# Designing a minibinder for a Kitasatospora DUF7674 protein

The target is a DUF7674 family protein from Kitasatospora, or possibly one domain of it. Its site is mostly helical, mixing nonpolar and acidic side chains, and ends in a short loop.

Target sequence: MSRPDWVERLFSVDPILGEDDADLGITLLLARIGTNFSSNIHSIPRESQREILGIAEEVLESGDEEEKAAIATGFLEEILKAWDEGFDLKSLWEFVGPRSRSFCLDWNEFSGVASPEWMHQGQ

Starting binder, 86 residues: SKTDEELLDEMKEKLINKIKENNPEPPVVMYLLIVYSKELGLPISVANEHFEEIQEALSEAYGGDEELIEKLKEKFEHAREKIKKQ

Predicted complex (target, then binder):
Amino acid sequence: MSRPDWVERLFSVDPILGEDDADLGITLLLARIGTNFSSNIHSIPRESQREILGIAEEVLESGDEEEKAAIATGFLEEILKAWDEGFDLKSLWEFVGPRSRSFCLDWNEFSGVASPEWMHQGQ
Amino acid sequence: SKTDEELLDEMKEKLINKIKENNPEPPVVMYLLIVYSKELGLPISVANEHFEEIQEALSEAYGGDEELIEKLKEKFEHAREKIKKQ
Repeated sequence: MSRPDWVERLFSVDPILGEDDADLGITLLLARIGTNFSSNIHSIPRESQREILGIAEEVLESGDEEEKAAIATGFLEEILKAWDEGFDLKSLWEFVGPRSRSFCLDWNEFSGVASPEWMHQGQ
Repeated sequence: SKTDEELLDEMKEKLINKIKENNPEPPVVMYLLIVYSKELGLPISVANEHFEEIQEALSEAYGGDEELIEKLKEKFEHAREKIKKQ
């Protein structure tokens, strides 16, 4: 029961993201990473924010269905939940890749949430 | 040219078949709901309008697997919680 290599890469960017937990399925693990990311954003250097979001975009490009689902409905969904609760997603939107942006828009539409103008515009 | 209702039925059928063939965890099914909707040209807002219908069809496809059905319901309720907060 091993994790894909990109999970280990993600944890290595910043210890504030936490540690692997073999008792969690990959989607719940990525949701926890999303919580730690958004809750501690001010403790994460901008370069690391970019790297973390870049890994997410890479997985949406080349991962299998389970890996993509973990990023989309685990990590990104949790960030969108944090945004609904006041997290400043706008300030890091320039680091969010095109596939990640597309999912955020689609998920907002699926969940009945209006996407603000800045989510539609490239940064 | 297909109607939104026909596209919705096609999207549901693709997901049901996926469940029957691979028994994927609900997060994968939720992700594929978005993917298949876009592939078929089903407006995502239409899927939103039919939230409960979709949830019921997918739960039925899991058969008697109560753990997977409950996880699916939690995912659908999580999405609906955003609507309630607005």

All structures and binding outcomes here come from computation, not experiment. Each variant is compared with the parent sequence, meaning the best design so far, and every substitution is in the binder.

## Helix 2 and its surroundings

Binder Y31 packs against target K68, A69 and A72, S45 forms a backbone hydrogen bond with target E109, and K85 pairs with target E85. What follows from Y to A at position 31, S to T at position 45 and K to R at position 85?

Result: The variant ranks far lower, with no reliable bound arrangement. Losing the ring is a plausible cause, though the substitutions are not separated.

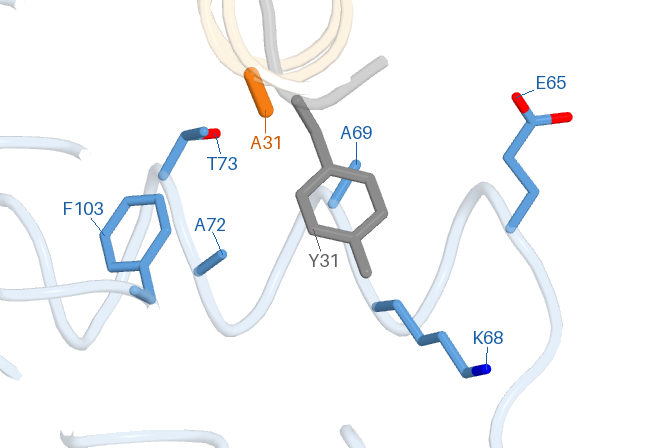
Y to A at position 31 near target K68, A69 and A72, with the old side chain gray, the new one orange and target residues blue. The close-ups each come from a single predicted structure, whose polar contacts are dashed; the text goes by what most predictions agree on, which may be fewer bonds.

What about Y to E at position 31 alone, against those same three target residues?

Result: It comes out far behind in the prediction, and its placement is uncertain. A carboxylate probably suits the two alanines poorly, even with a lysine nearby.

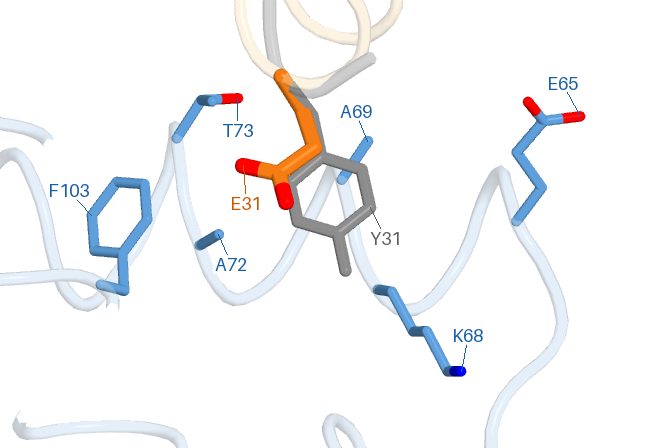
Y to E at position 31 near target K68, A69 and A72.

Binder L33 touches target F110, and I44 touches target E109 and F110. How do Y to F at position 31, L to I at position 33 and I to Y at position 44 fare together?

Result: They are expected to reduce affinity sharply. F31 keeps its packing and adds target T73 and F103, while I33 still meets F110. Y44 hydrogen-bonds to target D106, but binder S45 loses target E109. Which substitution is responsible remains unclear.

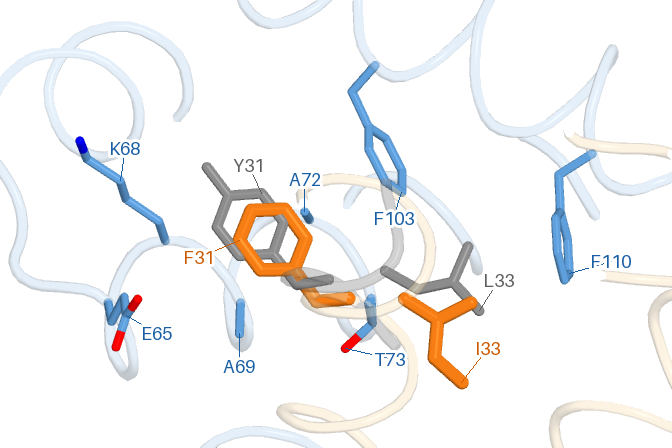
Y to F at position 31 and L to I at position 33 near target A69, F103 and F110.

Binder V28 rests on target A69. What does V to Y at position 28 do?

Result: The variant ranks lower. Y28 hydrogen-bonds to target E65 and reaches E66, but binder M30 loses target W107 and binder K75 loses target T73. The larger ring may shift the binder.

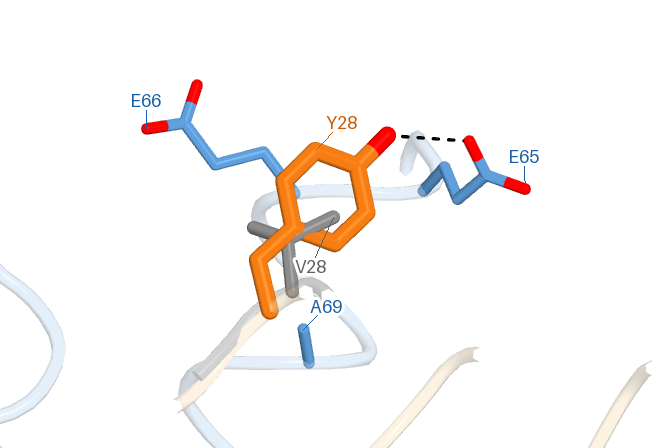
V to Y at position 28 near target E65, E66 and A69.

Binder P27 touches target T27, A79 grazes target W107, F110 and S111, and I83 meets target S111. What comes of P to L at position 27, A to S at position 79 and I to M at position 83?

Result: The prediction is essentially unchanged, and the parent sequence stays. L27 adds target T73, S79 meets S111 and M83 moves to G112. Binder H78 loses target E77, perhaps offsetting these gains.

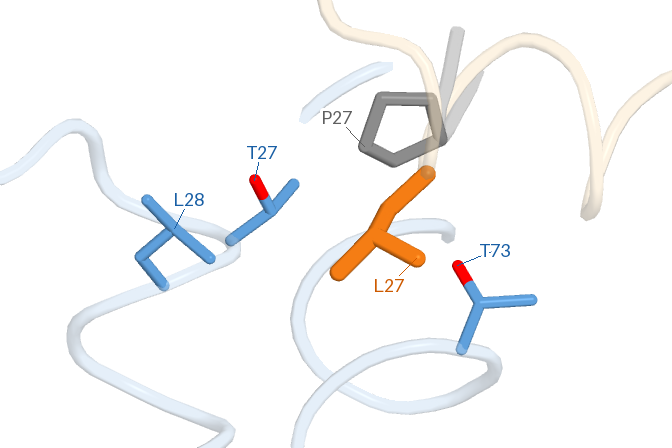
P to L at position 27 near target T27 and T73.

## Helices 2 and 3

Binder N48, in helix 3, packs on target F110 and hydrogen-bonds to its backbone. How does N to R at position 48 compare?

Result: It comes out ahead in the prediction and is carried forward. R48 lacks that hydrogen bond but lies against target F110 and G112. Its longer reach toward the loop may be the advantage.

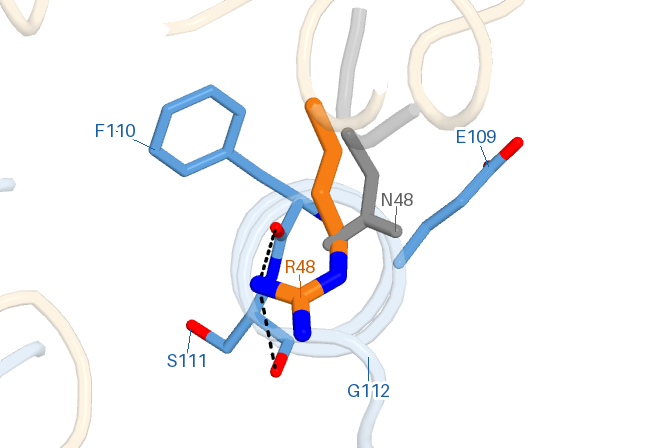
N to R at position 48 near target F110 and G112.

With R48 present, Y31 still covers target K68, A69 and A72. How does Y to E at position 31 fare now?

Result: It ranks far lower, again without a dependable bound structure. R48 apparently cannot make up for the ring.

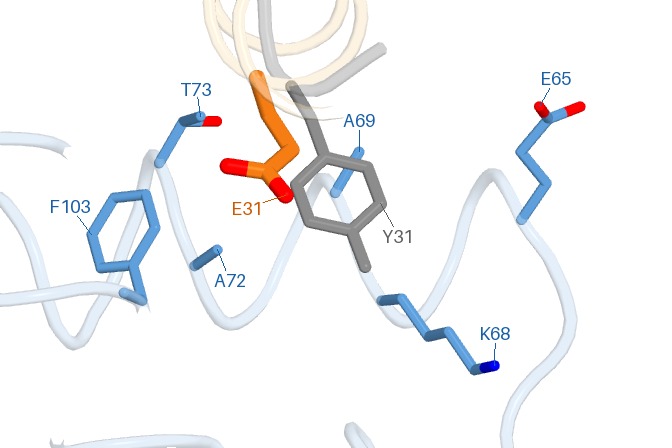
Y to E at position 31 in the R48 binder, near target K68, A69 and A72.

Binder Y36 only brushes target E65. What happens with Y to T at position 36?

Result: A large reduction in affinity is expected. T36 makes no lasting target contact, and binder V28 and K75 lose contacts with target E66 and T73. This hardly explains the size of the drop; the ring may support the binder's own fold.

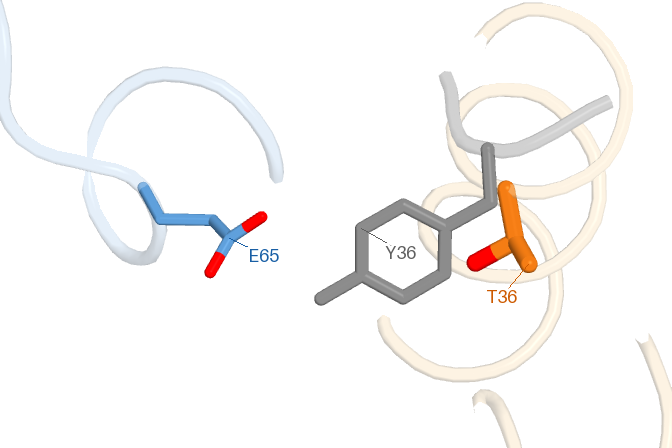
Y to T at position 36 near target E65.

## The binder's tail and nearby helices

In the current parent sequence, K82 makes only glancing contact with target D84. What does K to R at position 82 bring?

Result: It is expected to enhance affinity and joins the parent sequence. R82 forms a salt bridge with target D84, hydrogen-bonds to N108 and packs on S111 and V113. Arginine's broad guanidinium group probably serves both polar partners better than lysine's single amine.

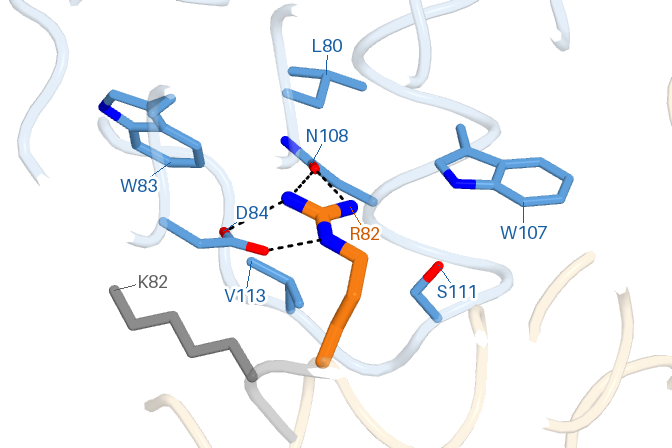
K to R at position 82 near target D84, N108, S111 and V113.

Binder I44 lies against target E109 and F110. What about I to L at position 44?

Result: The variant ranks about level and is not kept. L44 adds packing on target D106 and a backbone hydrogen bond with E109, yet the two similarly sized side chains seem interchangeable.

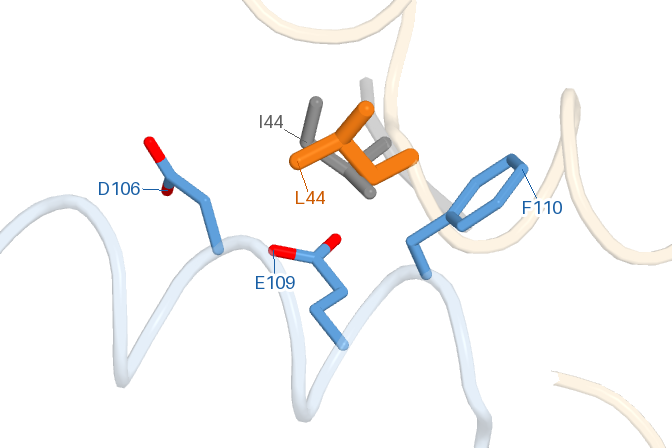
I to L at position 44 near target D106, E109 and F110.

Binder L42 has no regular target partner, K75 bonds to target E77 and the T73 backbone, and R82 links target D84 and N108. What follows from L to I at position 42, K to Q at position 75 and R to I at position 82?

Result: The variant falls far behind in the prediction. I42 and Q75 make no sustained contact, and I82 keeps only target S111. Losing two salt bridges likely matters, though the share of each is unknown.

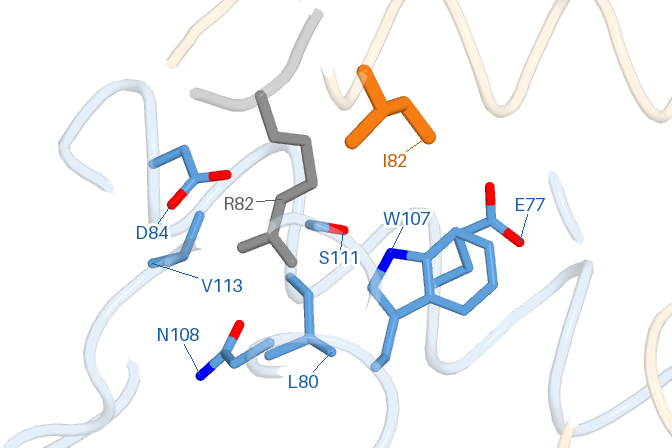
R to I at position 82 near target D84, N108 and S111.

Binder R82 contacts target D84, N108, S111 and V113. How does R to S at position 82 fare alone?

Result: It ranks far lower. S82 scarcely reaches the target, suggesting that polarity without length and charge is insufficient here.

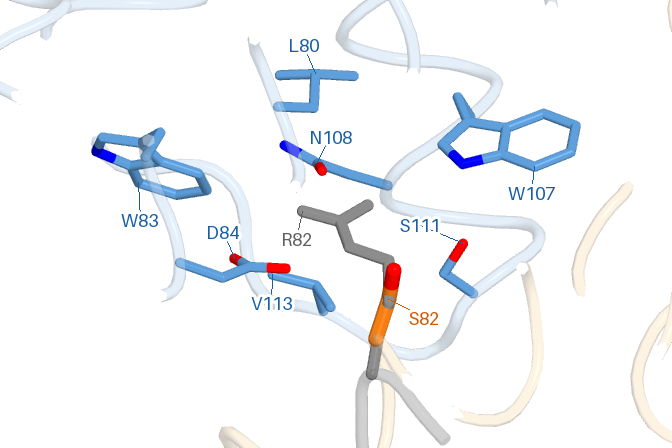
R to S at position 82 near target D84, N108, S111 and V113.

Binder Y36 grazes target E65, K38 pairs with target D106, and I83 touches target S111 and G112. What do Y to F at position 36, K to R at position 38 and I to W at position 83 do?

Result: Predicted affinity holds steady, so the parent sequence stands. F36 stays clear of the target, R38 keeps the salt bridge and W83 adds a backbone hydrogen bond with target S111. Retaining a ring at 36 and a charge at 38 may be enough.

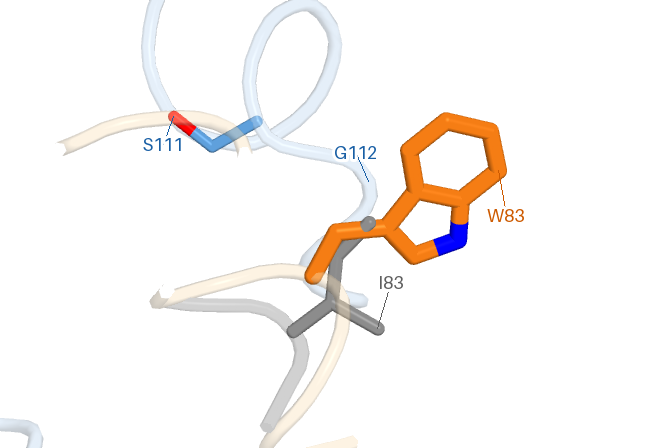
I to W at position 83 near target S111 and G112.

## Around target F103 and F110

Binder Y31 now touches target F103 as well as K68, A69 and A72. What does Y to F at position 31 do by itself?

Result: It ties with the parent sequence, which stays. F31 keeps all four partners, so the hydroxyl appears dispensable. The earlier drop with F31 therefore probably involved I33 or Y44.

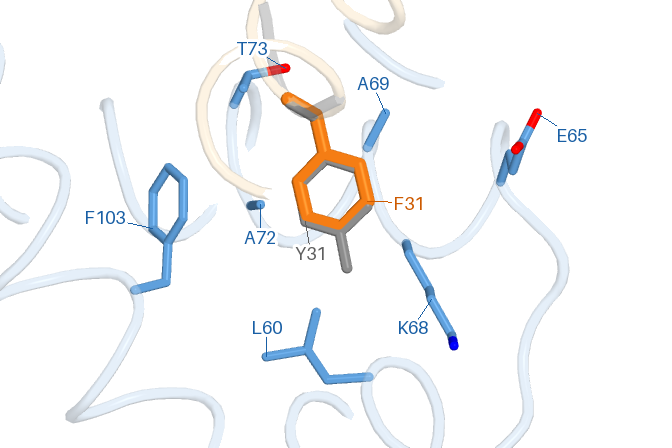
Y to F at position 31 near target K68, A69, A72 and F103.

Binder I44 and F51 both meet target F110, and I83 meets target S111 and G112. What comes of I to L at position 44, F to I at position 51 and I to K at position 83?

Result: The variant ranks higher, and all three substitutions are carried forward. L44 again adds contacts with target D106 and E109, I51 keeps F110, and K83 barely reaches D84. Binder R48 gains hydrogen bonds to the backbone of target F110 and S111, a possible source of the gain. L44 alone was neutral, and no single substitution can be credited.

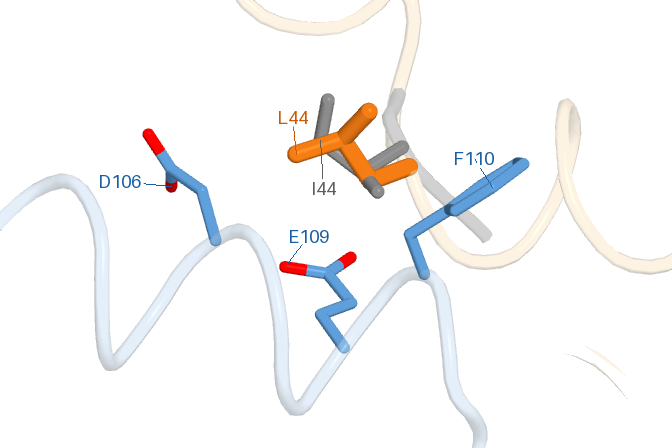
I to L at position 44 near target D106, E109 and F110.

Binder A79 now packs against target W107 and F110. How does A to L at position 79 compare?

Result: Little change in affinity is expected, and A79 is retained. L79 adds target S111, so there seems to be room for bulk but little reward.

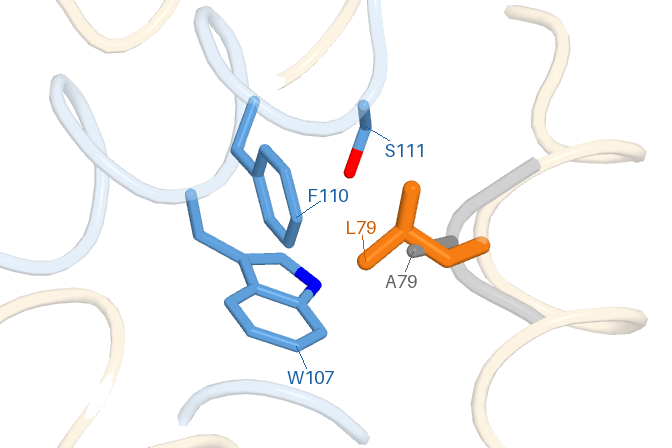
A to L at position 79 near target W107, F110 and S111.

Binder R48 bonds to the backbone of target F110 and S111, while K75 and R82 pair with target E77 and D84. What happens with R to H at position 48, K to Y at position 75 and R to Q at position 82?

Result: The prediction puts this variant far behind. H48 keeps only target F110, Y75 trades the salt bridge for a hydrogen bond to E77, and Q82 disengages. The loss fits a need for long, positive side chains, without isolating any one.

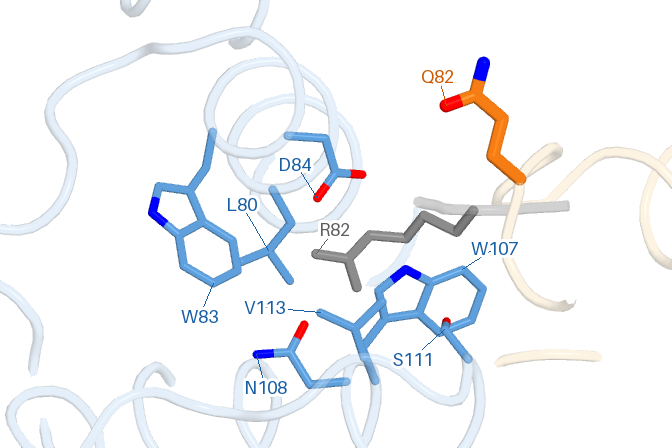
R to Q at position 82 near target D84, N108, S111 and V113.

Binder L44 packs on target D106, E109 and F110. What about L to K at position 44?

Result: The ranking barely moves, and L44 stays. K44 preserves the packing and adds a salt bridge to target D106. That pair may be too exposed to water to contribute much.

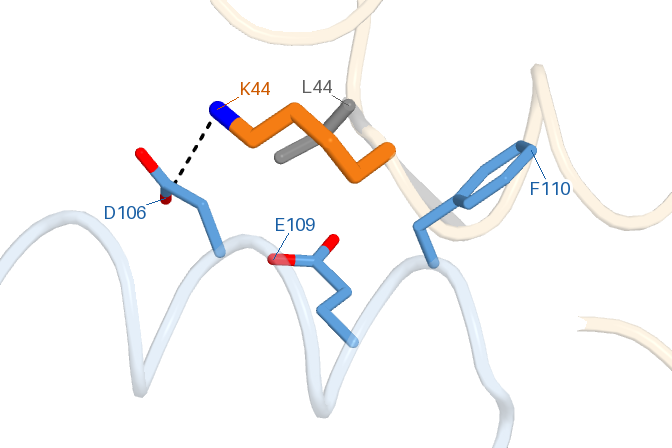
L to K at position 44 near target D106, E109 and F110.

## Beside target W83

Binder K84 touches target W83 and D84 and hydrogen-bonds to the W83 backbone. What does K to N at position 84 change?

Result: It comes out even in the prediction and is not adopted. N84 keeps the packing and hydrogen-bonds to target D84 instead, so one polar contact seems to replace another.

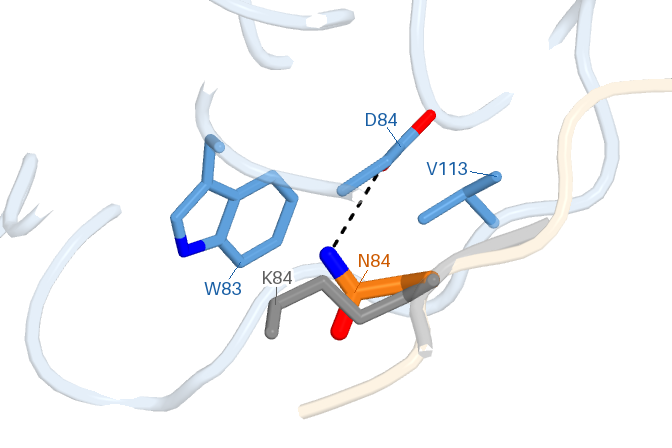
K to N at position 84 near target W83 and D84.

## What this target wants

The best design carries L44, R48, I51, R82 and K83. It ranks far higher than the start, with a confidently predicted interface.

Final binder: SKTDEELLDEMKEKLINKIKENNPEPPVVMYLLIVYSKELGLPLSVAREHIEEIQEALSEAYGGDEELIEKLKEKFEHARERKKKQ

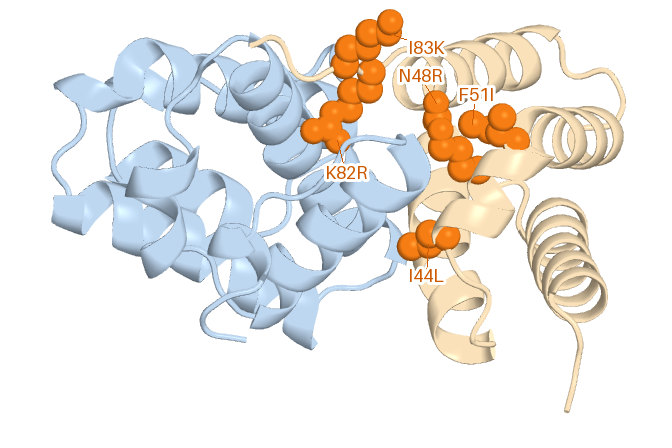
The whole final complex, with the target pale blue, the binder pale orange and side chains that differ from the start as orange spheres.

The predictions favor an aromatic ring, Y or F, at binder position 31, covering target K68, A69 and A72. They favor arginine at 48, against target F110 to G112, and at 82, bridging target D84 and N108. Binder L33, I34, L44, A47 and I51 surround target F110 with nonpolar packing. Positive residues at 38 and 75 complement target D106 and E77, though neither is tested alone.

Position 44 accepts I, L or K, and positions 79, 83 and 84 also allow some variety. The predictions argue against glutamate at 31, tyrosine at 28, a short side chain at 82, and exchanging the ring at 36 for threonine, even though that ring hardly touches the target.